# Fitting an antibody to bacterial thioredoxin

The surface around the paired cysteines of bacterial thioredoxin poses a mixed chemical problem. Exposed tryptophan, methionine and proline side chains lie beside an arginine and a row of glutamates, so a binder must cover greasy patches without stranding charges away from water. The structures and outcomes described here are all computed predictions, and none comes from an experiment.

Target sequence: MAKEITTANFETEVLKSEKPVLIDFWATWCGPCMRQGPVVEELAEEGYAVGKVDVDQNMALAQQFRVVSIPTLILFKDGAEVKRFVGLTSKEELKSALEG

Starting antibody Fv: VH: QVQLVESGGGVVRPGRSLRLSCAASGFTFSKHYMNWVRQAPGKGLEWVAYIGRGGKDKYYRDSVKGRFTISRDDSKNTLYLQMNSLRTEDTAVYYCARDEYEETPRPLTPIGMDVWGLGTTVTVSS VL: DIVMTQSPLSLSVTPGEPASISCRSSQSLLDMLGINYLDWYLQKPGHSPQLLIYLASNRYSGVPDRFSGSGSGTEYTLKISRVEAEDVGVYYCMQDHYVPLTFGQGTKLEIK

In silico complex, binder last:
């Protein structure tokens, strides 16, 4: 199950993670996010470190990473953003980035 | 051939429950997102609910939240809509509809509701 | 909720002549990547809906090339270059940029 990421747990779950972590920035009103969410959940079920940030409840995180449209997925490694995907992104592309 | 067949409609009094089923065949059901869409007599189309592949991501129109539950059983290739606390305004033909997408060559590209069932009729009347 | 307004609500067309249906959204359906989240459906009499056009301008598989979609942002158009008898029914635009997904009120196309 993809982890719910908030301002409170972001440092521990994302920045201090020993594995690459993919974060899906989304909102409940976002139509395309309805299709992105299940892809992220599948990656979680396959054992990848993935999480979701509700931008309406965590606006400071969205601002910090300058998320200006949703969905946006950001890959973190060693406490830093290393890649971002704006818009609907395929499972294969995300999986490749997580492995690479 | 790709097919969706709804069942479980009927005539009920307000406040009662019905469970709709949608049997899928001819495609890999577990890889598709699914919708329920309804149409009141003589009226237009109204989206009701959505369920993602994997069955965990669910979305509802506000007027049915808390009363309706969308679910799926991928081992039976079946989509469900549990409708509780039915109201007269829920009277409609209910369609299940497959949501299609492409992941090749590119980003996940939504195509839309490309396969619809024949519908099952729900009538809620006193 | 995003309101989808279709115009006209009904039209009657001589076979072989063109038809044009407009759909306006209460908010932009265009995303930052230039994608317009607007689909068109046709419901023929006595049938369930069928997909015609997705993402504003892409014809679904098997849809005749006399159907075309255009538009961006808040204004979209479905055109039929030469109406045939099989085209009768009710046309709906639908947006899936926002939840809940919403349809226009429908445009009934009839043959004169």
């Amino acid at each position: 199950m993809a982890k719910e990421i908030t301002t409170a747990n972001f440092e521990t779950e994302v920045l201090k993670s020993e594995k690459p972590v993919l974060i899906d920035f989304w909102a409940t009103w976002c139509g395309p996010c309805m299709r992105q969410g299940p892809v992220v959940e599948e990656l979680a079920e396959e054992g990848y470190a993935v999480g979701k940030v509700d931008v309406d409840q965590n606006m400071a995180l969205a601002q910090q990473f300058r998320v200006v449209s949703i969905p946006t997925l950001i890959l973190f490694k060693d406490g830093a953003e290393v890649k971002r995907f704006v818009g609907l992104t395929s499972k294969e592309e995300l999986k490749s980035a997580l492995e690479g | 051939q790709v097919q969706l067949v709804e069942s479980g409609g009927g005539v009920v009094r307000p406040g009662r429950s019905l469970r709709l089923s949608c049997a899928a065949s001819g495609f890999t059901f577990s890889k598709h997102y699914m919708n329920w869409v309804r149409q009141a007599p003589g009226k237009g189309l109204e989206w009701v609910a959505y369920i993602g592949r994997g069955g965990k991501d669910k979305y509802y129109r506000d007027s049915v939240k808390g009363r309706f539950t969308i679910s799926r059983d991928d081992s039976k290739n079946t989509l469900y809509l549990q409708m509780n606390s039915l109201r007269t305004e829920d009277t409609a033909v209910y369609y299940c509809a497959r949501d299609e997408y492409e992941e090749t060559p590119r980003p996940l590209t939504p195509i839309g509701m490309d396969v619809w069932g024949l519908g099952t009729t729900v009538t809620v009347s006193s | 909720d995003i309101v989808m307004t279709q115009s006209p609500l009904s039209l009657s067309v001589t076979p072989g002549e063109p038809a044009s249906i407009s759909c306006r959204s209460s908010q932009s359906l265009l995303d930052m990547l230039g994608i317009n989240y607007l689909d068109w459906y046709l419901q023929k009499p006595g049938h369930s809906p069928q997909l015609l056009i997705y993402l504003a301008s892409n014809r679904y598989s098997g849809v005749p090339d006399r159907f075309s979609g255009s538009g961006s942002g808040t204004e979209y158009t479905l055109k039929i270059s030469r109406v045939e008898a099989e085209d009768v029914g009710v046309y709906y635009c639908m947006q899936d940029h926002y939840v809940p997904l919403t349809f226009g009120q429908g445009t009934k196309l009839e043959i004169k």

Numbering runs sequentially along each chain. Antibody residues carry the prefix VH or VL, and residues without one belong to the target. Each candidate is made from and compared with the parent, the best design so far.

At the start, CDR-H2 faces the helix bearing P38, E42 and E45. VH D99 and VL D96 form salt bridges with R35, while CDR-L3 makes backbone hydrogen bonds to W29 and G31.

## The helix face around M34 and P38

Q: What does VH G52L do in CDR-H2?

A: It makes a far poorer predicted binder, and the parent stays. The glycine only grazes P38, and with leucine the model cannot place the antibody reliably. There may be too little room here for a bulky side chain.

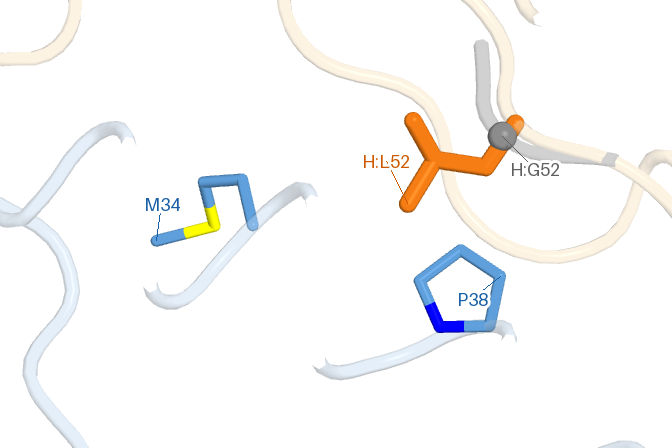
VH G52L beside target M34 and P38, with the old side chain in gray, the new one in orange and target residues in blue. In every panel, a dashed line is a polar contact in that particular model; the description keeps to bonds found in a majority of the models.

Q: How does VH D57K fare together with VL L33F?

A: The pair is predicted to be strongly deleterious and is dropped. In the parent, VH D57 lies against G37 and P38 and forms a salt bridge with K52, while VL L33 touches V86. The candidate has no dependable bound structure. Lysine facing K52 would plausibly be repelled, though the larger phenylalanine may share the blame.

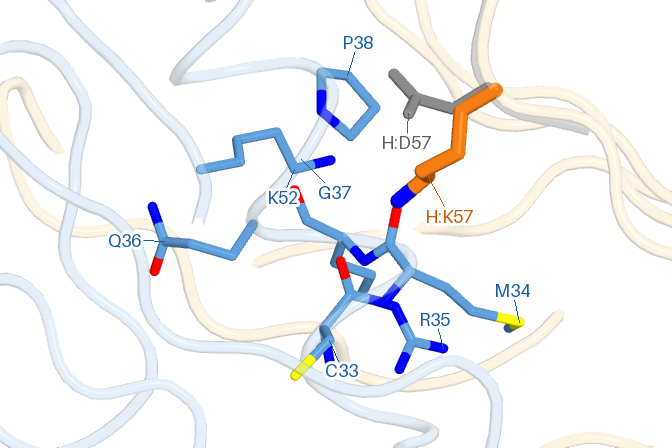
VH D57K, laid onto the parent's pose, with target C33 through P38 and K52.

Q: What if two tyrosines shrink, through VH Y33T and VH Y59V?

A: This candidate is less likely to bind, by the model, and is set aside. VH Y33 in CDR-H1 covers R35 and P38 and hydrogen-bonds to the R35 backbone, whereas threonine scarcely reaches P38. VH Y59 rests on M34, a contact that valine loses. Reduced coverage is the likely cost, but its division between the replacements is unknown.

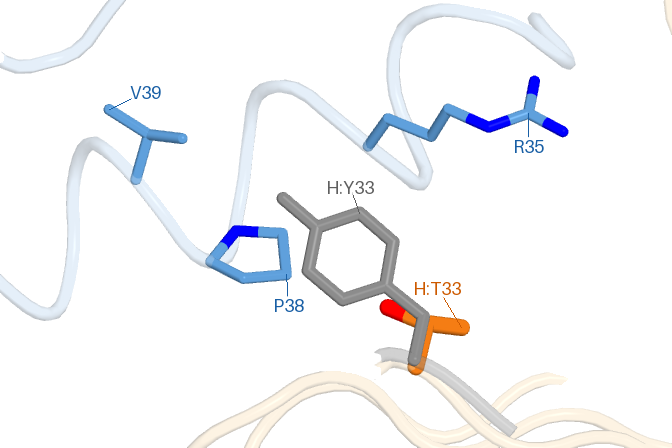
VH Y33T with target R35, P38 and V39.

## The acidic edge and the surroundings of R35

Q: What follows from combining VH G54K with VH Y101V?

A: The result is a better predicted binder and becomes the parent. Neither original residue holds a steady contact. The lysine now reaches from CDR-H2 along E42 and E45, forming a salt bridge with E45, and the valine in CDR-H3 settles against R35. VH L108 also gains T89, while VL V99 loses M34. Positive charge suits these glutamates, but either replacement could supply the benefit.

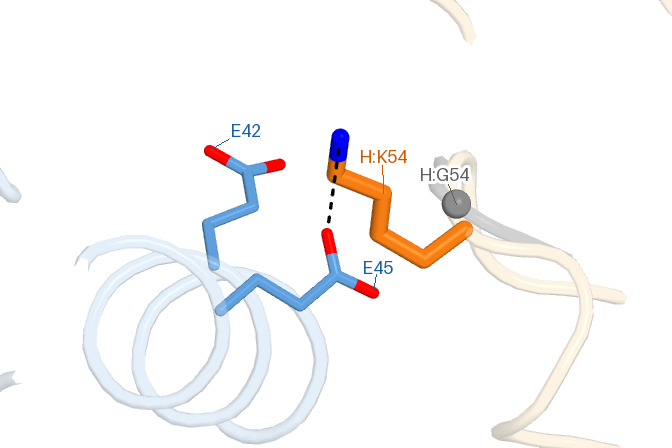
VH G54K with target E42 and E45.

Q: What happens with VH V101H alone?

A: It is predicted to weaken binding greatly, so valine stays. Histidine gives up the contact with R35, and a salt bridge from VH R106 to E93 disappears. New contacts with M34 from VH Y50 and VL V99 do not compensate. Since tyrosine also fails to engage the target from here, an aliphatic side chain seems to fit better than a ring.

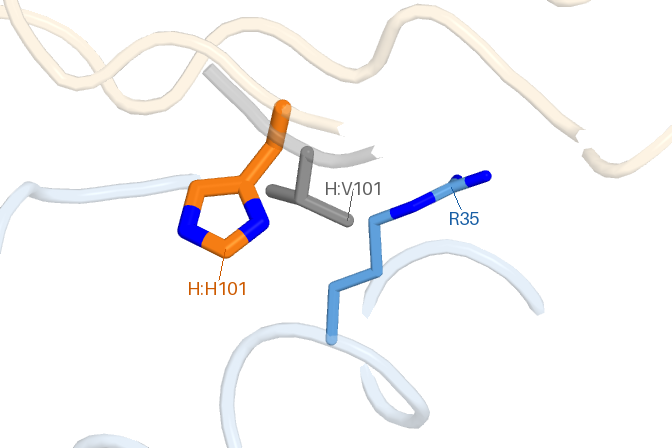
VH V101H with target R35.

Q: How does the model judge VH Y59F with VL Y37M?

A: The candidate is far inferior by the score and is discarded. Phenylalanine preserves the contact with M34, but methionine only brushes P32 and R35, where VL Y37 sits against P32. VH L108 also loses T89, and VL M32 loses V68. Aromatic rings stack well on proline, which makes the VL replacement the likelier cause, although it is not tested alone.

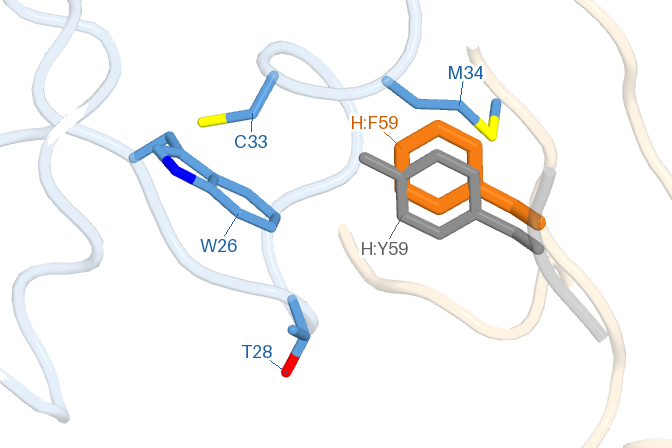
VH Y59F with target W26, T28, C33 and M34.

Q: What is the effect of VH Y33M?

A: It is predicted to be beneficial and is carried forward. Methionine still covers R35 and P38. The tyrosine's hydrogen bond to the R35 backbone goes, while VH Y50 gains one to the M34 backbone. Neither ring nor hydroxyl appears essential here, and a flexible chain may let neighboring residues settle more comfortably.

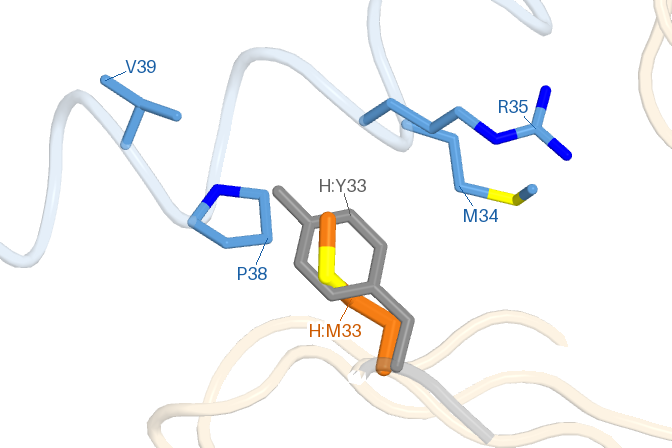
VH Y33M with target M34, R35, P38 and V39.

Q: What does VH G112Y do in CDR-H3?

A: By the model, it leaves the antibody much less likely to bind, and glycine is retained. The glycine lies just within reach of R35, but tyrosine finds no lasting partner. VH M33 loses R35, VH Y50 loses its hydrogen bond, and VH K54 loses its salt bridge, although VH W47 and VL V99 gain M34. Such scattered changes suggest that the ring displaces its surroundings.

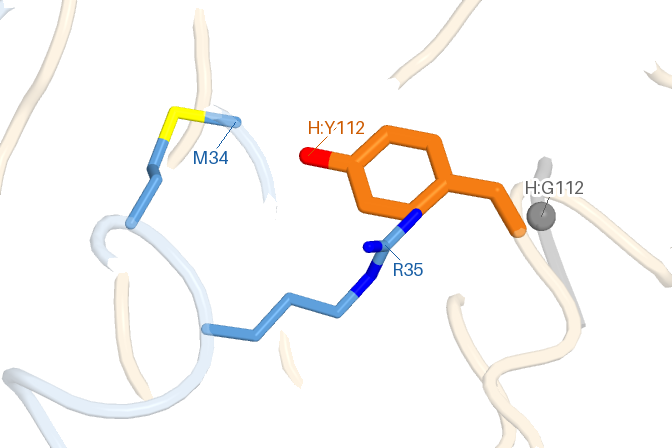
VH G112Y with target M34 and R35.

## CDR-H2, CDR-H1 and the CDR-L1 flank

Q: How does an acidic side chain behave in VH G52D?

A: This is a poorer predicted binder than the parent and is not kept. Aspartate meets P38 more fully than glycine does, and VH R53 also gains that contact. However, VH M33 and VH D57 both lose P38, and VL L101 loses M34. Taken with the leucine result, this suggests that a side chain here crowds out its neighbors.

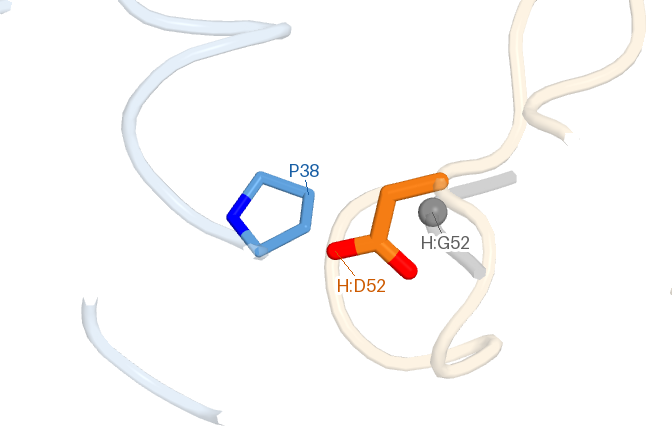
VH G52D with target P38.

Q: What changes with VL M32V in CDR-L1?

A: The replacement is predicted to be neutral, and the parent keeps methionine. Valine holds S69 but no longer reaches V68, while VL L33 picks up G87. This flank appears to tolerate a small exchange of contacts.

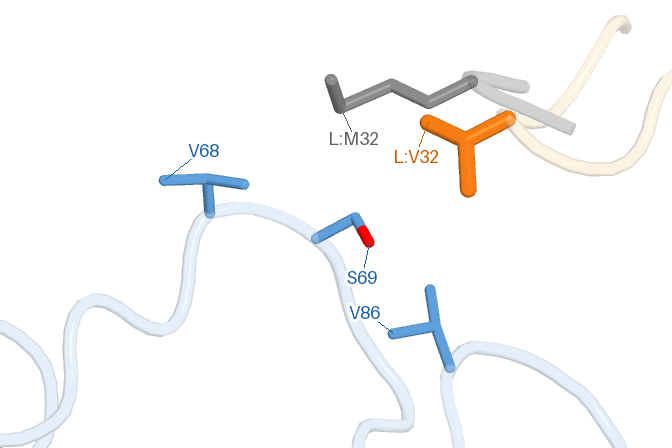
VL M32V with target V68, S69 and V86.

Q: What comes of VH R53L, VH G112K and VL Y37H together?

A: They are predicted to weaken binding severely, and none is kept. The parent has a salt bridge from VH R53 to E42, VH G112 close to R35, and VL Y37 against P32. The candidate yields no trustworthy complex to compare. A lost charge pair, a lysine near R35 and a smaller ring at P32 are all possible causes.

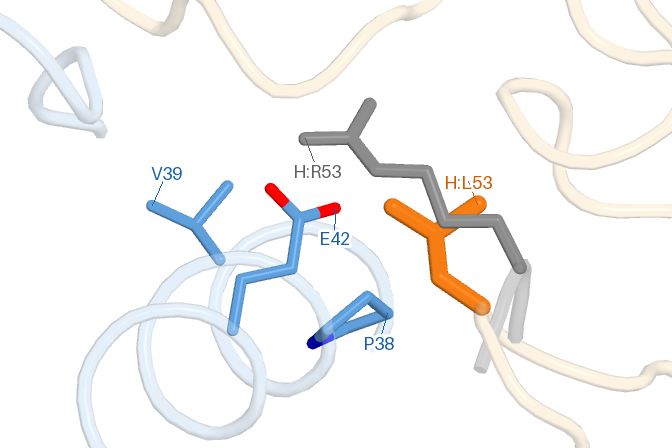
VH R53L, laid onto the parent's pose, with target P38, V39 and E42.

Q: What comes of VH M33D, VH K54R and VL L33Q together?

A: This candidate is superior by the score and becomes the parent. Aspartate keeps P38 but lets go of R35, so no salt bridge to that arginine explains the gain. VH R54, like the lysine in the parent, lies along E41, E42 and E45 and pairs with E45. Glutamine retains V86.

Elsewhere, VH R53 gains P38, VH L108 gains Q36, and VH E103 hydrogen-bonds to the K91 backbone, while VH Y50 loses its hydrogen bond. The benefit may come from these indirect adjustments and cannot be assigned to one replacement.

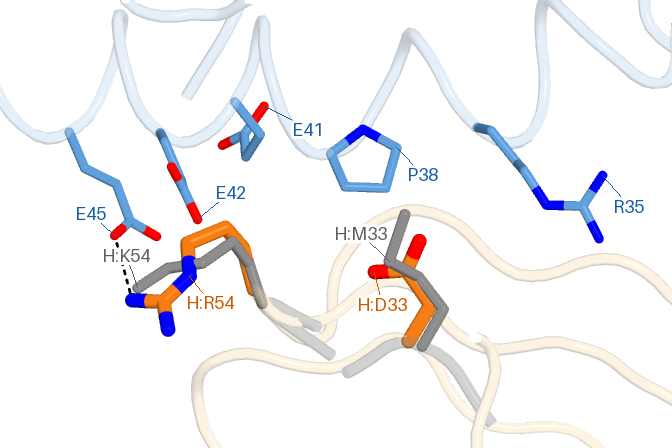
VH K54R and VH M33D with target R35, P38, E41, E42 and E45.

Q: How does VH R53L fare alongside VL M32H and VL Q33N?

A: The combination is predicted to be deleterious, so the parent stands. Leucine still touches P38 and E42 but cannot form the arginine's salt bridge. Histidine keeps S69 without V68, and asparagine trades packing against V86 for a hydrogen bond to its backbone. Contacts with E41, G37 and Q36 also lapse. Both candidates containing VH R53L fall behind, which hints that the charge matters without isolating it.

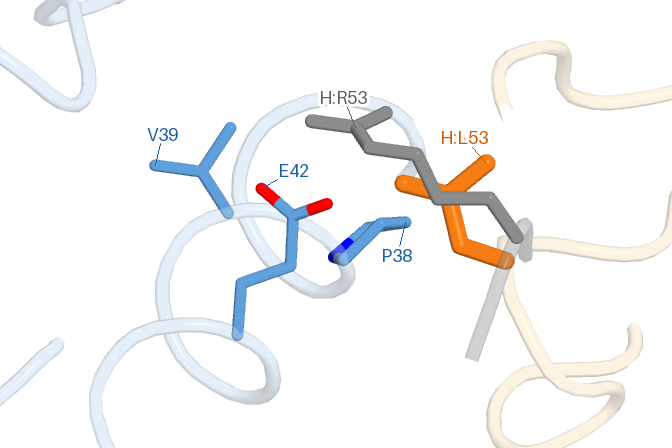
VH R53L with target P38, V39 and E42.

Q: What does VL Q33L, a return to leucine, do alone?

A: The antibody is about as likely to bind, by the model, and glutamine stays. Either side chain rests against V86. VH K56 gains a salt bridge with E41, while the parent's recently acquired contacts with P38, Q36 and K91 fade. Those contacts therefore seem dispensable, and the earlier threefold replacement probably owes its advantage to the VH changes.

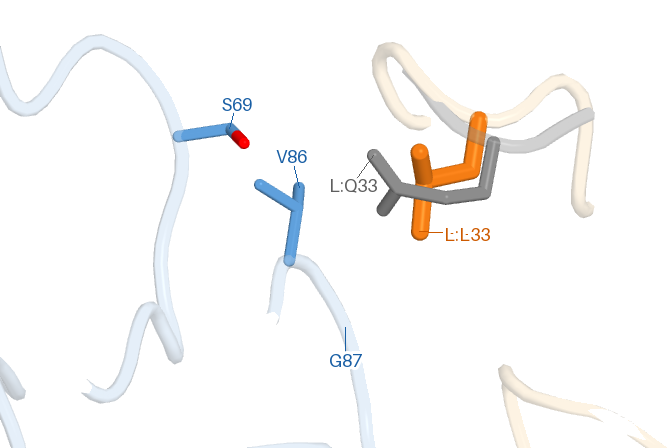
VL Q33L with target S69, V86 and G87.

## CDR-H3 and the CDR-H2 rim

Q: What is the effect of VH V101I with VH R106I?

A: The candidate is level with the parent by the score and is not adopted. VH I101 meets R35, which valine only skims in this parent. VH I106 lies against E93, where arginine has just a glancing contact with S90. VH L108 gains S90 but loses Q36 and V39, so gains and losses may cancel.

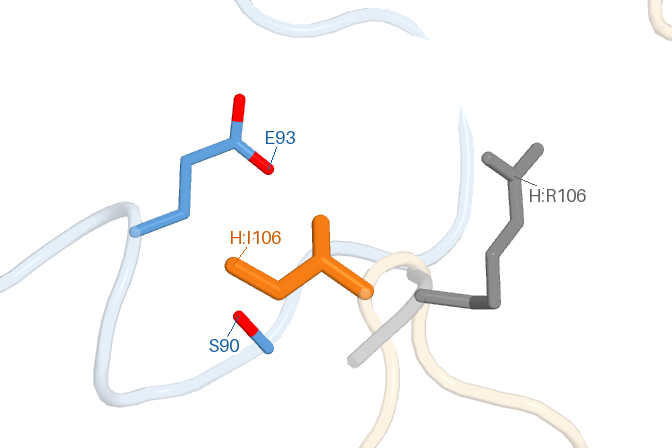
VH R106I with target S90 and E93.

Q: What happens when VH K56R accompanies VL Q33L?

A: Predicted binding is essentially unchanged, and the parent remains. Lysine already touches E41, and arginine adds a salt bridge there and a contact with M1. Leucine keeps V86, but VH E103 loses its bond to K91, and VH L108 loses Q36 and V39. An extra charge pair at the rim may be worth little when water competes for both partners.

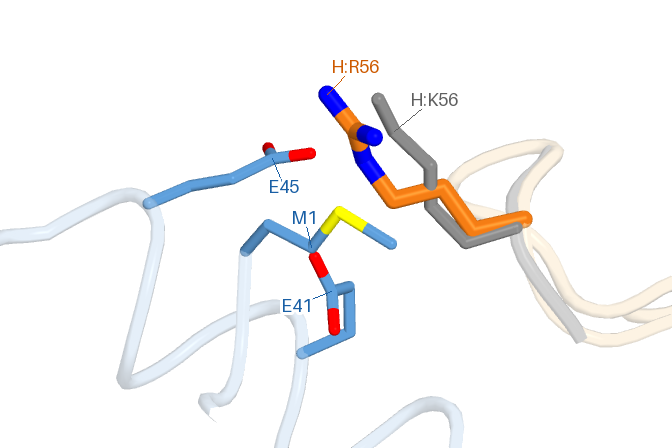
VH K56R with target M1, E41 and E45.

Q: How do VH R54N, VH K56H and VH D99W fare together?

A: They give a poorer predicted binder and are dropped. Asparagine touches P38 in place of the glutamates, and histidine leaves E41, only faintly reaching M1 and E45. Tryptophan covers M34 and R35 but removes the aspartate's salt bridge to R35. VH D57 also ends up near the like-charged E41. New hydrogen bonds from VH Y50 and VH E100 apparently cannot offset the poorer charge matching.

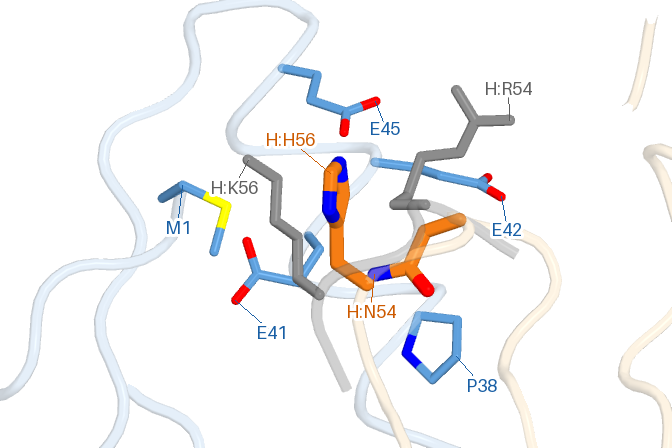
VH R54N and VH K56H with target M1, P38, E41, E42 and E45.

## The whole interface

The best design overall carries VH Y33D, VH G54R, VH Y101V and VL L33Q relative to the start. It is a far better predicted binder than the starting antibody, and its interface is modelled with confidence.

Final sequences: VH: QVQLVESGGGVVRPGRSLRLSCAASGFTFSKHDMNWVRQAPGKGLEWVAYIGRRGKDKYYRDSVKGRFTISRDDSKNTLYLQMNSLRTEDTAVYYCARDEVEETPRPLTPIGMDVWGLGTTVTVSS VL: DIVMTQSPLSLSVTPGEPASISCRSSQSLLDMQGINYLDWYLQKPGHSPQLLIYLASNRYSGVPDRFSGSGSGTEYTLKISRVEAEDVGVYYCMQDHYVPLTFGQGTKLEIK

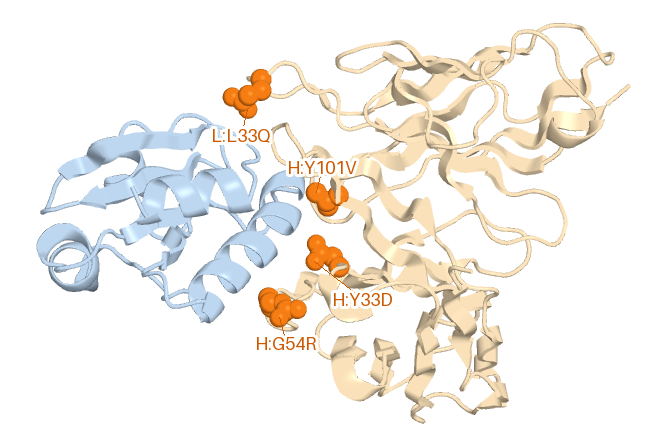
The final complex, with the target in pale blue, the antibody in pale orange and side chains that differ from the start as orange spheres.

The predictions favor matched charges along the target helix: VH R53 opposite E42, lysine or arginine at VH 54 opposite E45, VH D57 opposite K52, and VH D99 and VL D96 around R35. The evidence comes from contacts and combined replacements, so the pattern is firmer than the value of any single pair.

Beside those charges, the favored designs cover M34 with VH Y50, VH Y59 and VL L101, P32 with VL Y37, and L88 with VH L108 and VH P110, while CDR-L3 holds the backbone at W29 and G31. VH 101 appears to suit a branched aliphatic residue. VH 33 need not be aromatic, and the favored residues there keep contact with P38. VL 32 and VL 33 allow some variation.

The predictions argue against adding side chains at VH G52 or VH G112, placing histidine at VH 101, or setting like charges face to face. They also caution against judging a replacement by its own new contact, which can come at the expense of its neighbors.